Scientist: The starting design is an antibody Fv against a Streptomyces tetratricopeptide repeat protein, with each chain numbered sequentially. How does it sit?

Target: MAWIASERGDHYRLTGRHEEASAALRDCLSREPEDANSWAILGELHRLRGEYEEALRHLDHALSPSPDYGYAYAERARVYVALGRTEEARADLERSPTRDGS

Starting design: VH: DVKLVESGGGLVKLGGSLKLSCAASGFTFSKYWMSWVRQTPEKRLELVATISGYGGNKYHPDTMKGRFTISRDNAKNTLYLQMSSLKSEDTALYYCARARDPFSGALEYWGQGTTLTVSS VL: DVVMTQTPLSLPVSLGDPASISCRSSQSLEKSFGDTGLHWYLQKPGQSPKLLIYKASNRASGVPDKFSGSGSGTDFTLKISRVEAEDQGVYFCSQDKSLLPTFGGGTKLEIK

Here is the predicted structure of the unmutated complex.
């Protein structure tokens, strides 16, 4: 059930329906708080809205249980760049999708 | 039954060091952000530090940065605050607190607090 | 830093009367997707703070419905419909718009 809400949230994100994406992803996380994909997508949504500290909160949750999740590292690097935290951004980029083959 | 018990407070000289502990039970400790919040003699509440559930991210106000370090041991269900270079303004009652949920910084559970007194 | 300003600082109230406490922030506490980063706590004499209202208007578990929160943006209000002796204490607002929450200075509610 929770994975259905996560997939629905990702489809809403991909089609630009950010409010509906957030609702579906939060539904998933209320039942499966360890779902790294949902955390990372919520982090991306907040980054796109310029809410960088909120994005970090969500991406930290994504990376805690899934330390090899390259998508989440790529998103966090973008947040660090926006915040001017260049060294943290560089460290995250070294662990992004090209390293994990996704 | 969520329970948070702080310990390690006491009387410390200016410039001294002290480590506070918070024993947690009744919930899955590693899933929650934990915070240290202090209450000054004037009764003001101030965030001292916060830490992510798996301990990868730690945040301190600029006024605490470099002097106070939050940490956690998830195997022992224990939150820590290492304090150094203590100043008189650090005299306060220190609370351990747990976030309500992952979507907000609302602190739902608070311990009884442990008192730090910094004397000259 | 997000500055939180509470008024009044002291609120003497007759038993059974309503009470209203104001909290104003230096920045909007609205987040995307309908979240509001404003919370209320009550600290009764000799006790630890207790979460009362989260996200501006949601009562925490076990909180009676005589407590209600409202407001948006930078202006928020906590209302108590009928004050009883057990409602005495210090009320704090706080924000979590940032990763480093800040608290209001508190409002001491007393039965006069």
């Amino acid at each position: 059930m929770a994975w259905i809400a996560s997939e629905r949230g990702d489809h809403y994100r991909l089609t630009g329906r950010h409010e509906e994406a957030s609702a579906a992803l939060r539904d998933c996380l209320s039942r499966e708080p360890e779902d790294a994909n949902s955390w990372a997508i919520l982090g991306e949504l907040h980054r796109l809205r310029g809410e960088y500290e909120e994005a970090l909160r969500h991406l930290d949750h994504a990376l805690s249980p899934s330390p090899d999740y390259g998508y989440a590292y790529a998103e966090r690097a973008r947040v660090y760049v926006a915040l001017g935290r260049t060294e943290e951004a560089r460290a995250d980029l070294e662990r992004s999708p090209t390293r994990d083959g996704s | 039954d969520v329970k948070l018990v702080e310990s390690g407070g006491g009387l410390v000289k200016l410039g001294g060091s002290l480590k506070l502990s918070c024993a947690a039970s009744g919930f899955t400790f590693s899933k929650y952000w934990m915070s240290w919040v202090r209450q000054t003699p004037e009764k003001r509440l101030e965030l001292v530090a916060t830490i992510s559930g798996y301990g990868g991210n730690k945040y301190h106000p600029d006024t605490m940065k470099g002097r106070f370090t939050i940490s956690r041991d998830n195997a022992k269900n224990t939150l820590y605050l290492q304090m150094s270079s203590l100043k008189s303004e650090d005299t306060a009652l220190y609370y351990c607190a747990r976030a309500r949920d992952p979507f907000s910084g609302a602190l739902e559970y608070w311990g009884q607090g442990t008192t730090l007194t910094v004397s000259s | 830093d997000v500055v939180m300003t509470q008024t009044p600082l002291s609120l003497p109230v007759s038993l059974g009367d309503p009470a209203s406490i104001s909290c104003r922030s230096s920045q909007s506490l609205e987040k995307s997707f309908g979240d509001t980063g404003l919370h209320w706590y009550l600290q009764k004499p000799g006790q630890s703070p207790k979460l009362l209202i989260y996200k501006a208007s949601n009562r925490a578990s076990g909180v009676p419905d005589k407590f209600s929160g409202s407001g948006s943006g930078t202006d928020f209000t906590l209302k108590i419909s009928r004050v009883e002796a057990e409602d005495q204490g210090v009320y704090f607002c706080s924000q979590d718009k940032s990763l480093l929450p800040t608290f209001g200075g508190g409002t001491k509610l007393e039965i006069k």

Colleague: Every structure and binding outcome here is computed, not measured. I call binder residues heavy or light; all others are the target's.

Light Phe33 in CDR-L1 nestles among the helical residues His18, Glu19, Ser22, Leu45, His46 and Arg49. Light Lys31 and light Asp35 form salt bridges with Glu54 and Arg26, respectively. Heavy Phe103 in CDR-H3 meets Trp39, while CDR-H2 lies along Asp60, Ser64 and Pro65. This is our first reference.

Scientist: How does heavy K31Y with light D35W/S98I/L99F change binding?

Colleague: It erodes predicted binding. Heavy Lys31 rests against Glu34 in the reference, and light Ser98 and light Leu99 sit by Glu53 and Arg57. Tryptophan cannot keep light Asp35's salt bridge, which may matter, but no reliable pose emerges to show it.

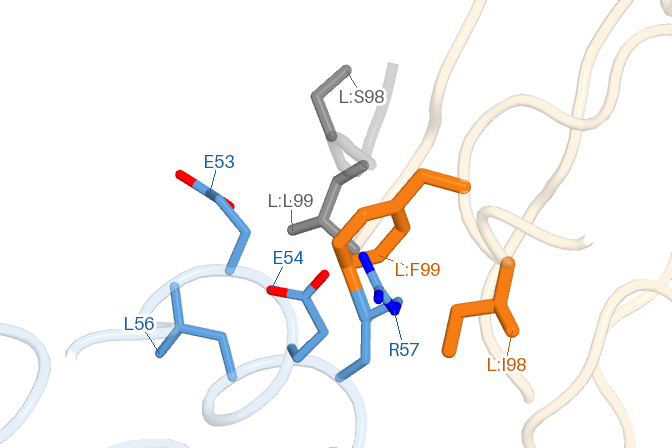
Light L99F/S98I beside target Glu53, Glu54, Leu56 and Arg57, with old side chains gray, new ones orange and target residues blue. In every panel, a dashed line is a polar contact in that particular model; the text follows the consensus of the predictions, so the two can differ.

Scientist: What happens with heavy N57D/light D96R?

Colleague: Predicted binding deteriorates. Heavy Asn57 hydrogen-bonds to Asp60, and light Asp96 grazes Glu54 and Arg57. Both replacements could bring like charges together, though this design's placement is uncertain.

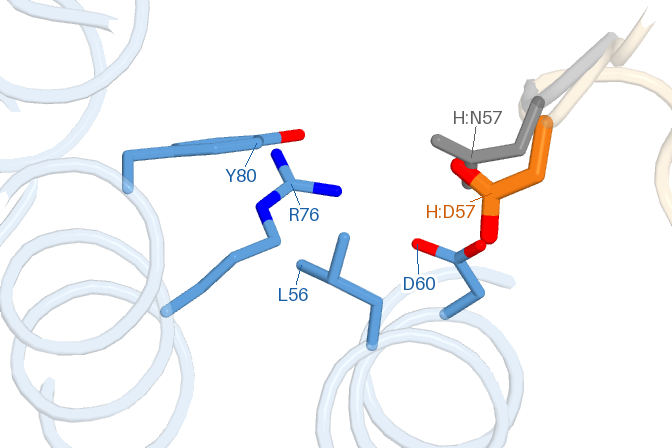
Heavy N57D laid onto the reference pose, near target Leu56, Asp60, Arg76 and Tyr80.

Scientist: Does light S32A/L99M make a weaker binder?

Colleague: Yes, it is predicted to be weaker. Light Ser32 hydrogen-bonds to Arg49 and Glu51, and alanine lacks its hydroxyl. Methionine might also alter light Leu99's fit against Arg57; no dependable structure separates these possibilities.

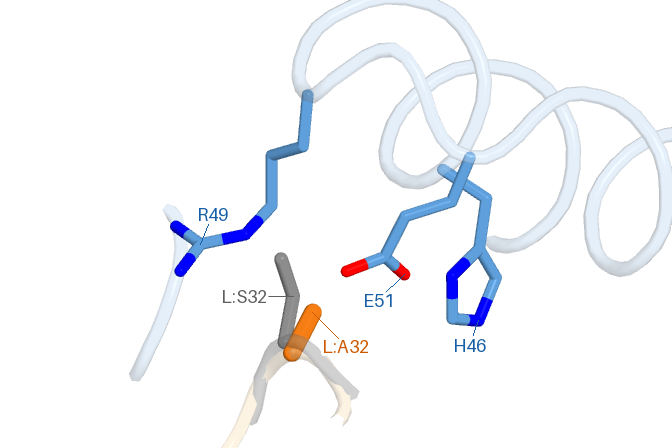
Light S32A beside target His46, Arg49 and Glu51.

Scientist: Does heavy Y59R with light F33R/D96Y/S98K improve recognition?

Colleague: No, modelled recognition worsens, and the pose is unresolved. Arginines replace heavy Tyr59, which hydrogen-bonds to Asp60, and the well-enclosed light Phe33. The other substitutions lie near Arg57, and any of them could contribute.

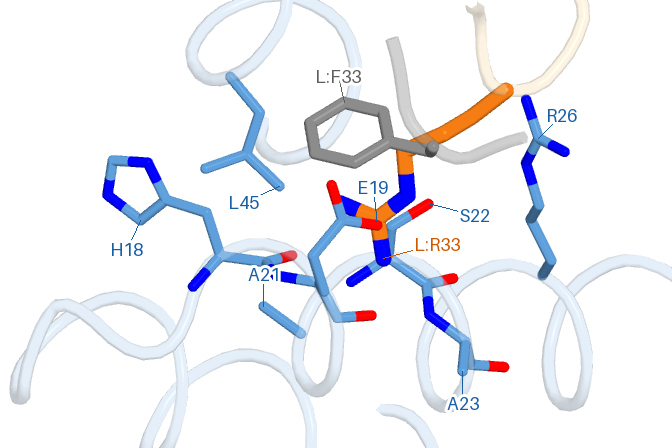
Light F33R laid onto the reference pose, near target His18, Glu19, Ser22, Arg26 and Leu45.

Scientist: Is heavy G105L/light L99F a downgrade?

Colleague: Yes, a predicted downgrade. Heavy Gly105 skims Arg57, and light Leu99 leans against it. Larger side chains may crowd that arginine, but their positions cannot be trusted.

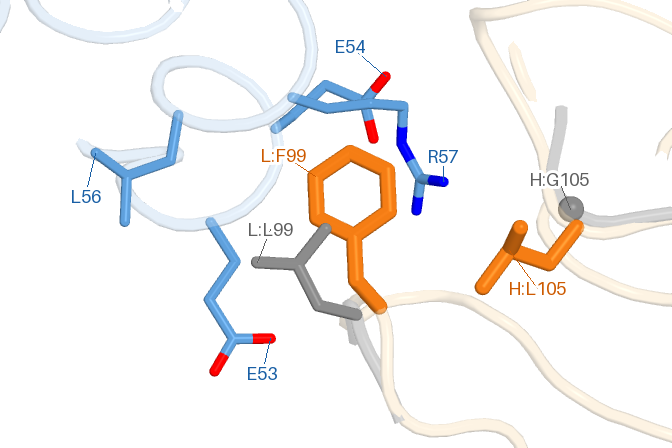
Heavy G105L/light L99F laid onto the reference pose, near target Glu53, Glu54, Leu56 and Arg57.

Scientist: Is binding worse or better with heavy F103I/light S98T?

Colleague: Better, as computed, so this becomes the reference. Where heavy Phe103 touches Arg26, Leu29 and Trp39, isoleucine settles among Trp39, Arg57, His58 and His61. Light Thr98 gains a backbone hydrogen bond to Arg57, and light Lys55 is no longer near the like-charged Arg26. The branched isoleucine may permit a snugger seating, though neither substitution is isolated.

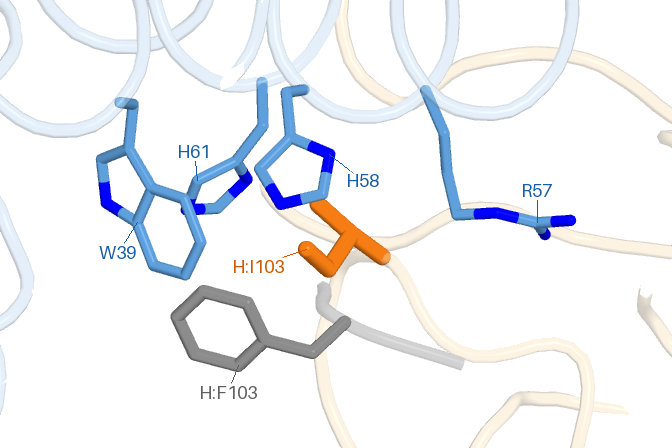
Heavy F103I, with the old binder laid onto the new pose, near target Trp39, Arg57, His58 and His61.

Scientist: What does light F33I do to binding?

Colleague: It sharply erodes predicted binding, leaving no credible pose. Light Phe33's broad, flat ring spans the patch from His18 to Arg49, and hydrophobicity alone apparently cannot replace that shape.

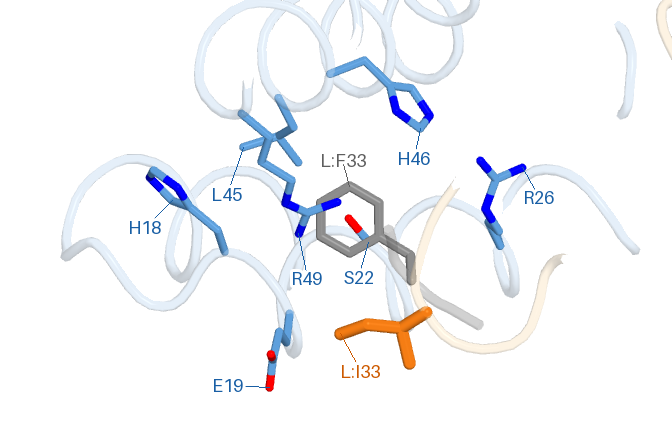
Light F33I among target His18, Glu19, Ser22, Leu45, His46 and Arg49.

Scientist: What happens with heavy N57T and light F33Y/D96R/T98Y?

Colleague: Binding is expected to deteriorate greatly. Heavy Asn57 only brushes Asp60 in this reference, while light Asp96 and light Thr98 make backbone hydrogen bonds to Arg57. Added bulk there, or a hydroxyl on light Phe33's ring, could interfere, but the new contacts are unknown.

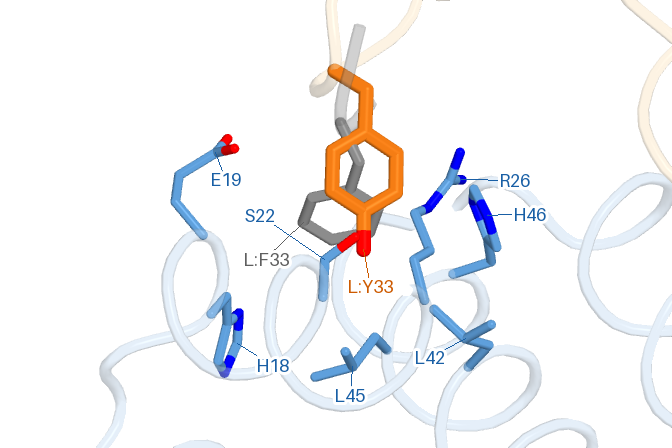
Light F33Y laid onto the reference pose, near target His18, Ser22, Leu42, Leu45 and His46.

Scientist: Does heavy G53S weaken the binder?

Colleague: It is predicted to be stronger, in fact, and joins the reference. Glycine has no stable contact, and serine only grazes His61, Ser64 and Pro65. However, heavy Trp33 gains contact with Asp60 and His61, hydrogen-bonding to the latter, so serine may help indirectly by steadying the loops.

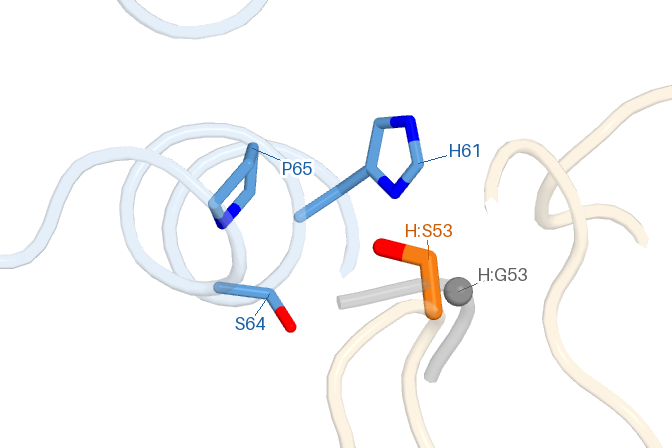
Heavy G53S, with the old binder laid onto the new pose, near target His61, Ser64 and Pro65.

Scientist: Does heavy A99G/light E30D improve recognition?

Colleague: No, computed recognition is about the same, and the reference stays. Neither position consistently reaches the target before or after.

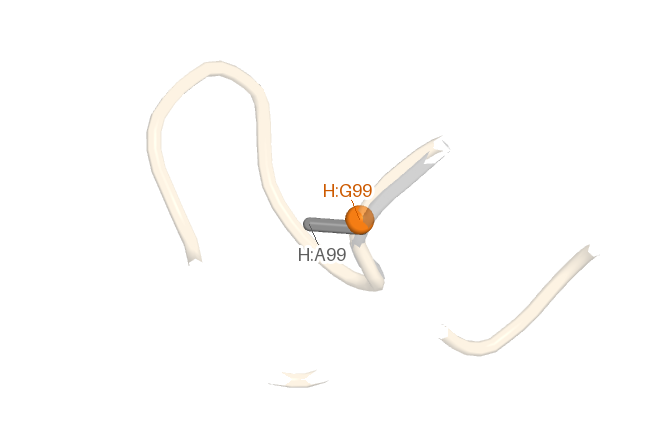
Heavy A99G, with no target residue close enough to draw.

Scientist: Should heavy I103M/light F33S count as a downgrade?

Colleague: Yes, a large one in the prediction. Flexible methionine replaces isoleucine beside Trp39, and serine removes the ring beside Leu45. Lost packing is plausible, although no convincing arrangement appears.

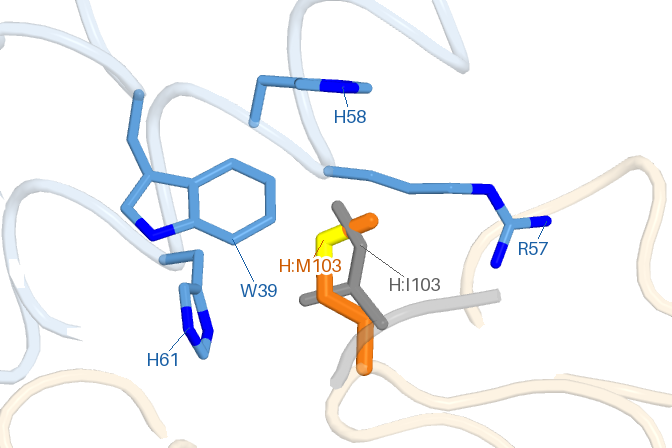
Heavy I103M beside target Trp39, Arg57, His58 and His61.

Scientist: Is binding worse or better with heavy W33Q/Y54G/G55E/A99G?

Colleague: Far better, by prediction, and all four enter the reference. Heavy Gln33 gives up tryptophan's contacts with Asp60 and His61 and merely brushes Arg57. Heavy Gly54 loses tyrosine's packing against Ser64 and Pro65 but keeps the backbone hydrogen bond to Ser64. Heavy Glu55 and heavy Gly99 make no lasting contact.

Nearby, heavy Ser53 gains a hydrogen bond to His61, and heavy Asn57 one to Asp60. Heavy Ser52 trades its bond to Ser64 for contact with Asp60, while light Ser32 loses its packing against Arg49. Removing bulky rings may let CDR-H2 sit closer, but no single substitution can take the credit.

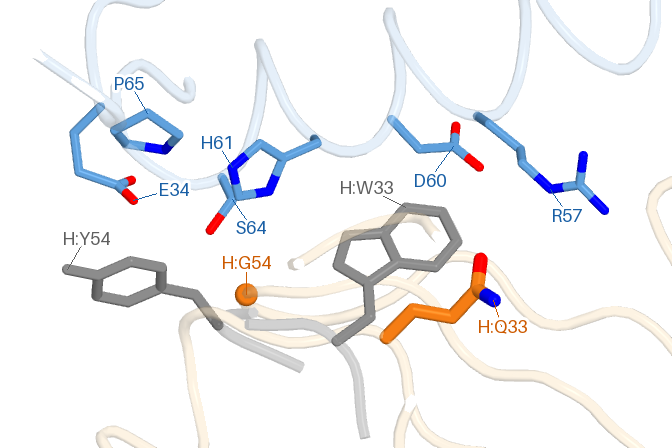
Heavy Y54G/W33Q near target Glu34, Arg57, Asp60, His61, Ser64 and Pro65.

Scientist: How does light F33S alone change binding?

Colleague: It severely erodes modelled binding. The ring's packing and the backbone hydrogen bond to Arg26 disappear, leaving faint contact with Arg26 and His46. Light Asp35 loses its salt bridge, and light Ser32 rests against Arg49 instead of hydrogen-bonding. The ring seems to position its neighbours too.

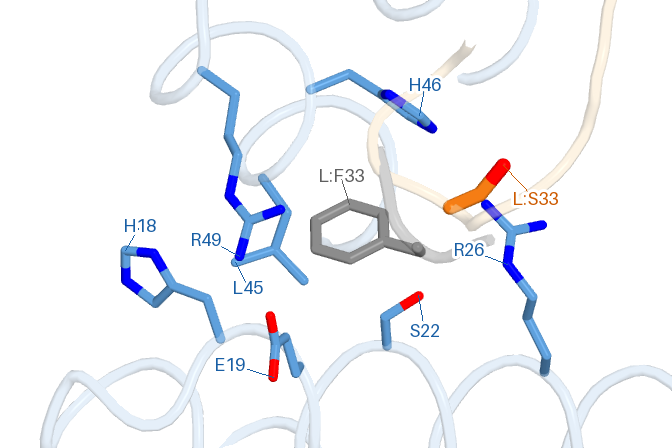
Light F33S among target His18, Ser22, Arg26, Leu45, His46 and Arg49.

Scientist: What happens when the binder carries light S32W?

Colleague: Predicted binding deteriorates. Serine's side-chain hydrogen bonds to Arg49 and Glu51 go, though the backbone bond to Glu51 remains. Tryptophan covers His18, Leu45 and Arg49, exactly the contacts light Phe33 loses, suggesting that the rings compete for one patch.

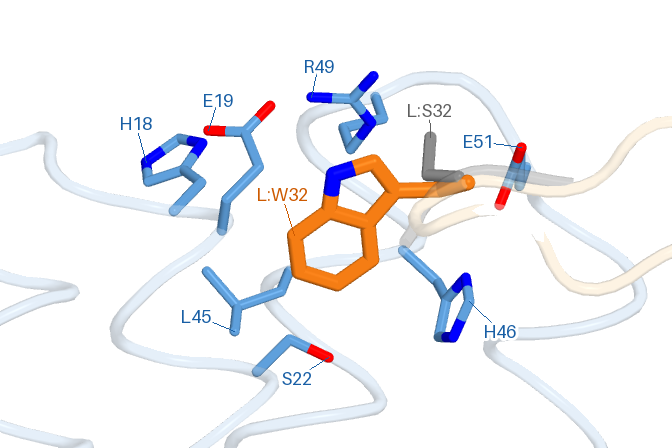
Light S32W beside target His18, Leu45, Arg49 and Glu51.

Scientist: Is the binder weaker with heavy P102E/I103L and light D35E/K97P?

Colleague: Yes, it is predicted to be much weaker. Heavy Glu102 still meets His61, heavy Leu103 keeps isoleucine's partners and adds a backbone hydrogen bond to Arg57, and light Pro97 remains peripheral. Light Glu35 loses the Arg26 salt bridge despite keeping the charge. That may contribute, but the contacts do not fully explain so large a drop.

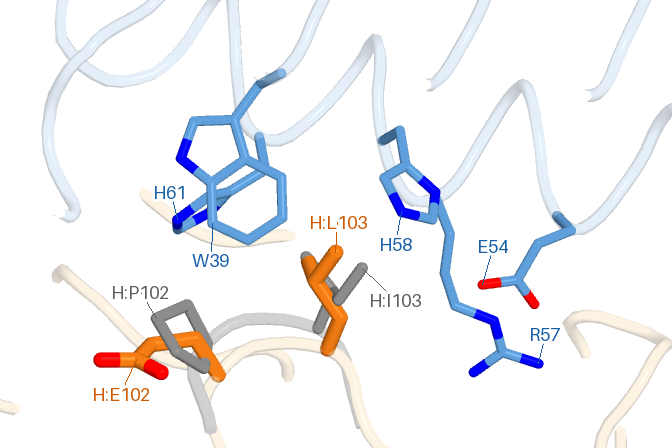
Heavy I103L/P102E near target Trp39, Glu54, Arg57, His58 and His61.

Scientist: Does heavy G54H with light K31R/F33H/T98K improve recognition?

Colleague: No, predicted recognition worsens greatly, with no trustworthy pose. The substitutions alter the partners of Ser64, Glu54 and Arg57, and put a smaller, polar ring in place of light Phe33. That fits the position's earlier sensitivity without isolating it.

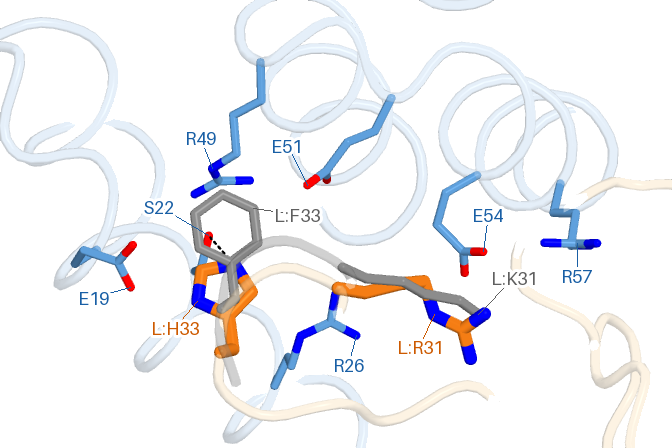
Light F33H/K31R near target Glu19, Ser22, Arg26, Arg49, Glu54 and Arg57.

Scientist: Is heavy N57H a downgrade from the reference?

Colleague: Yes, a computed downgrade. Histidine still touches Asp60 and hydrogen-bonds to Tyr80, against which it now also lies. It loses asparagine's hydrogen bond to Asp60, which appears to matter more than the added packing.

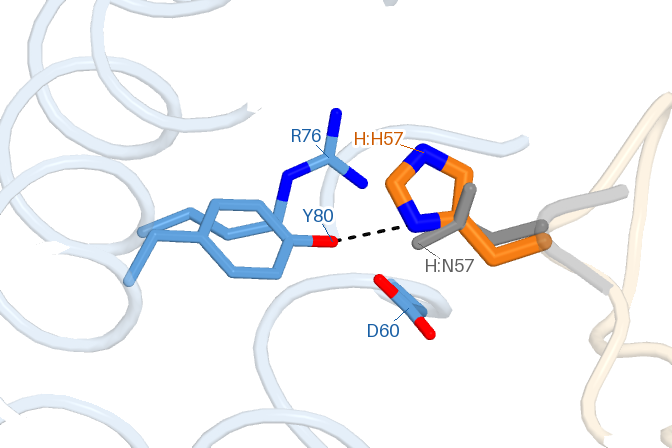
Heavy N57H beside target Asp60, Arg76 and Tyr80.

Scientist: Which design comes out best overall?

Colleague: The one carrying heavy W33Q/G53S/Y54G/G55E/A99G/F103I and light S98T. Its predicted binding is far better than the starting design's, with moderate confidence in the interface.

Final design: VH: DVKLVESGGGLVKLGGSLKLSCAASGFTFSKYQMSWVRQTPEKRLELVATISSGEGNKYHPDTMKGRFTISRDNAKNTLYLQMSSLKSEDTALYYCARGRDPISGALEYWGQGTTLTVSS VL: DVVMTQTPLSLPVSLGDPASISCRSSQSLEKSFGDTGLHWYLQKPGQSPKLLIYKASNRASGVPDKFSGSGSGTDFTLKISRVEAEDQGVYFCSQDKTLLPTFGGGTKLEIK

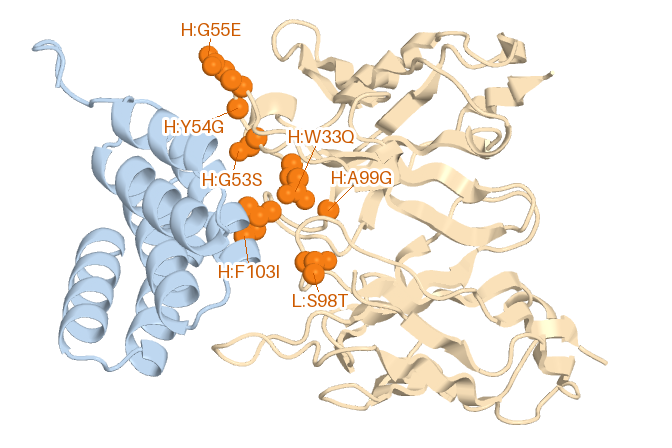
The final complex, with the target pale blue, the binder pale orange and side chains that differ from the start as orange spheres.

Scientist: What does this target want from a binder?

Colleague: The predictions favor phenylalanine at light 33, filling the patch around Leu45 and His46. Beside it, they favor a small hydrogen-bonding serine at light 32 and, less certainly, aspartate at light 35 for Arg26.

Along the Arg57 to Ser64 stretch, they favor serine at heavy 53 for His61 and asparagine at heavy 57 for Asp60. Branched, hydrophobic isoleucine at heavy 103, threonine at light 98 and smaller residues at heavy 33 and 54 are supported only in combination.

They argue most strongly against replacing light Phe33, and also against crowding it with a bulky neighbour or trading heavy Asn57's bond to Asp60 for extra packing.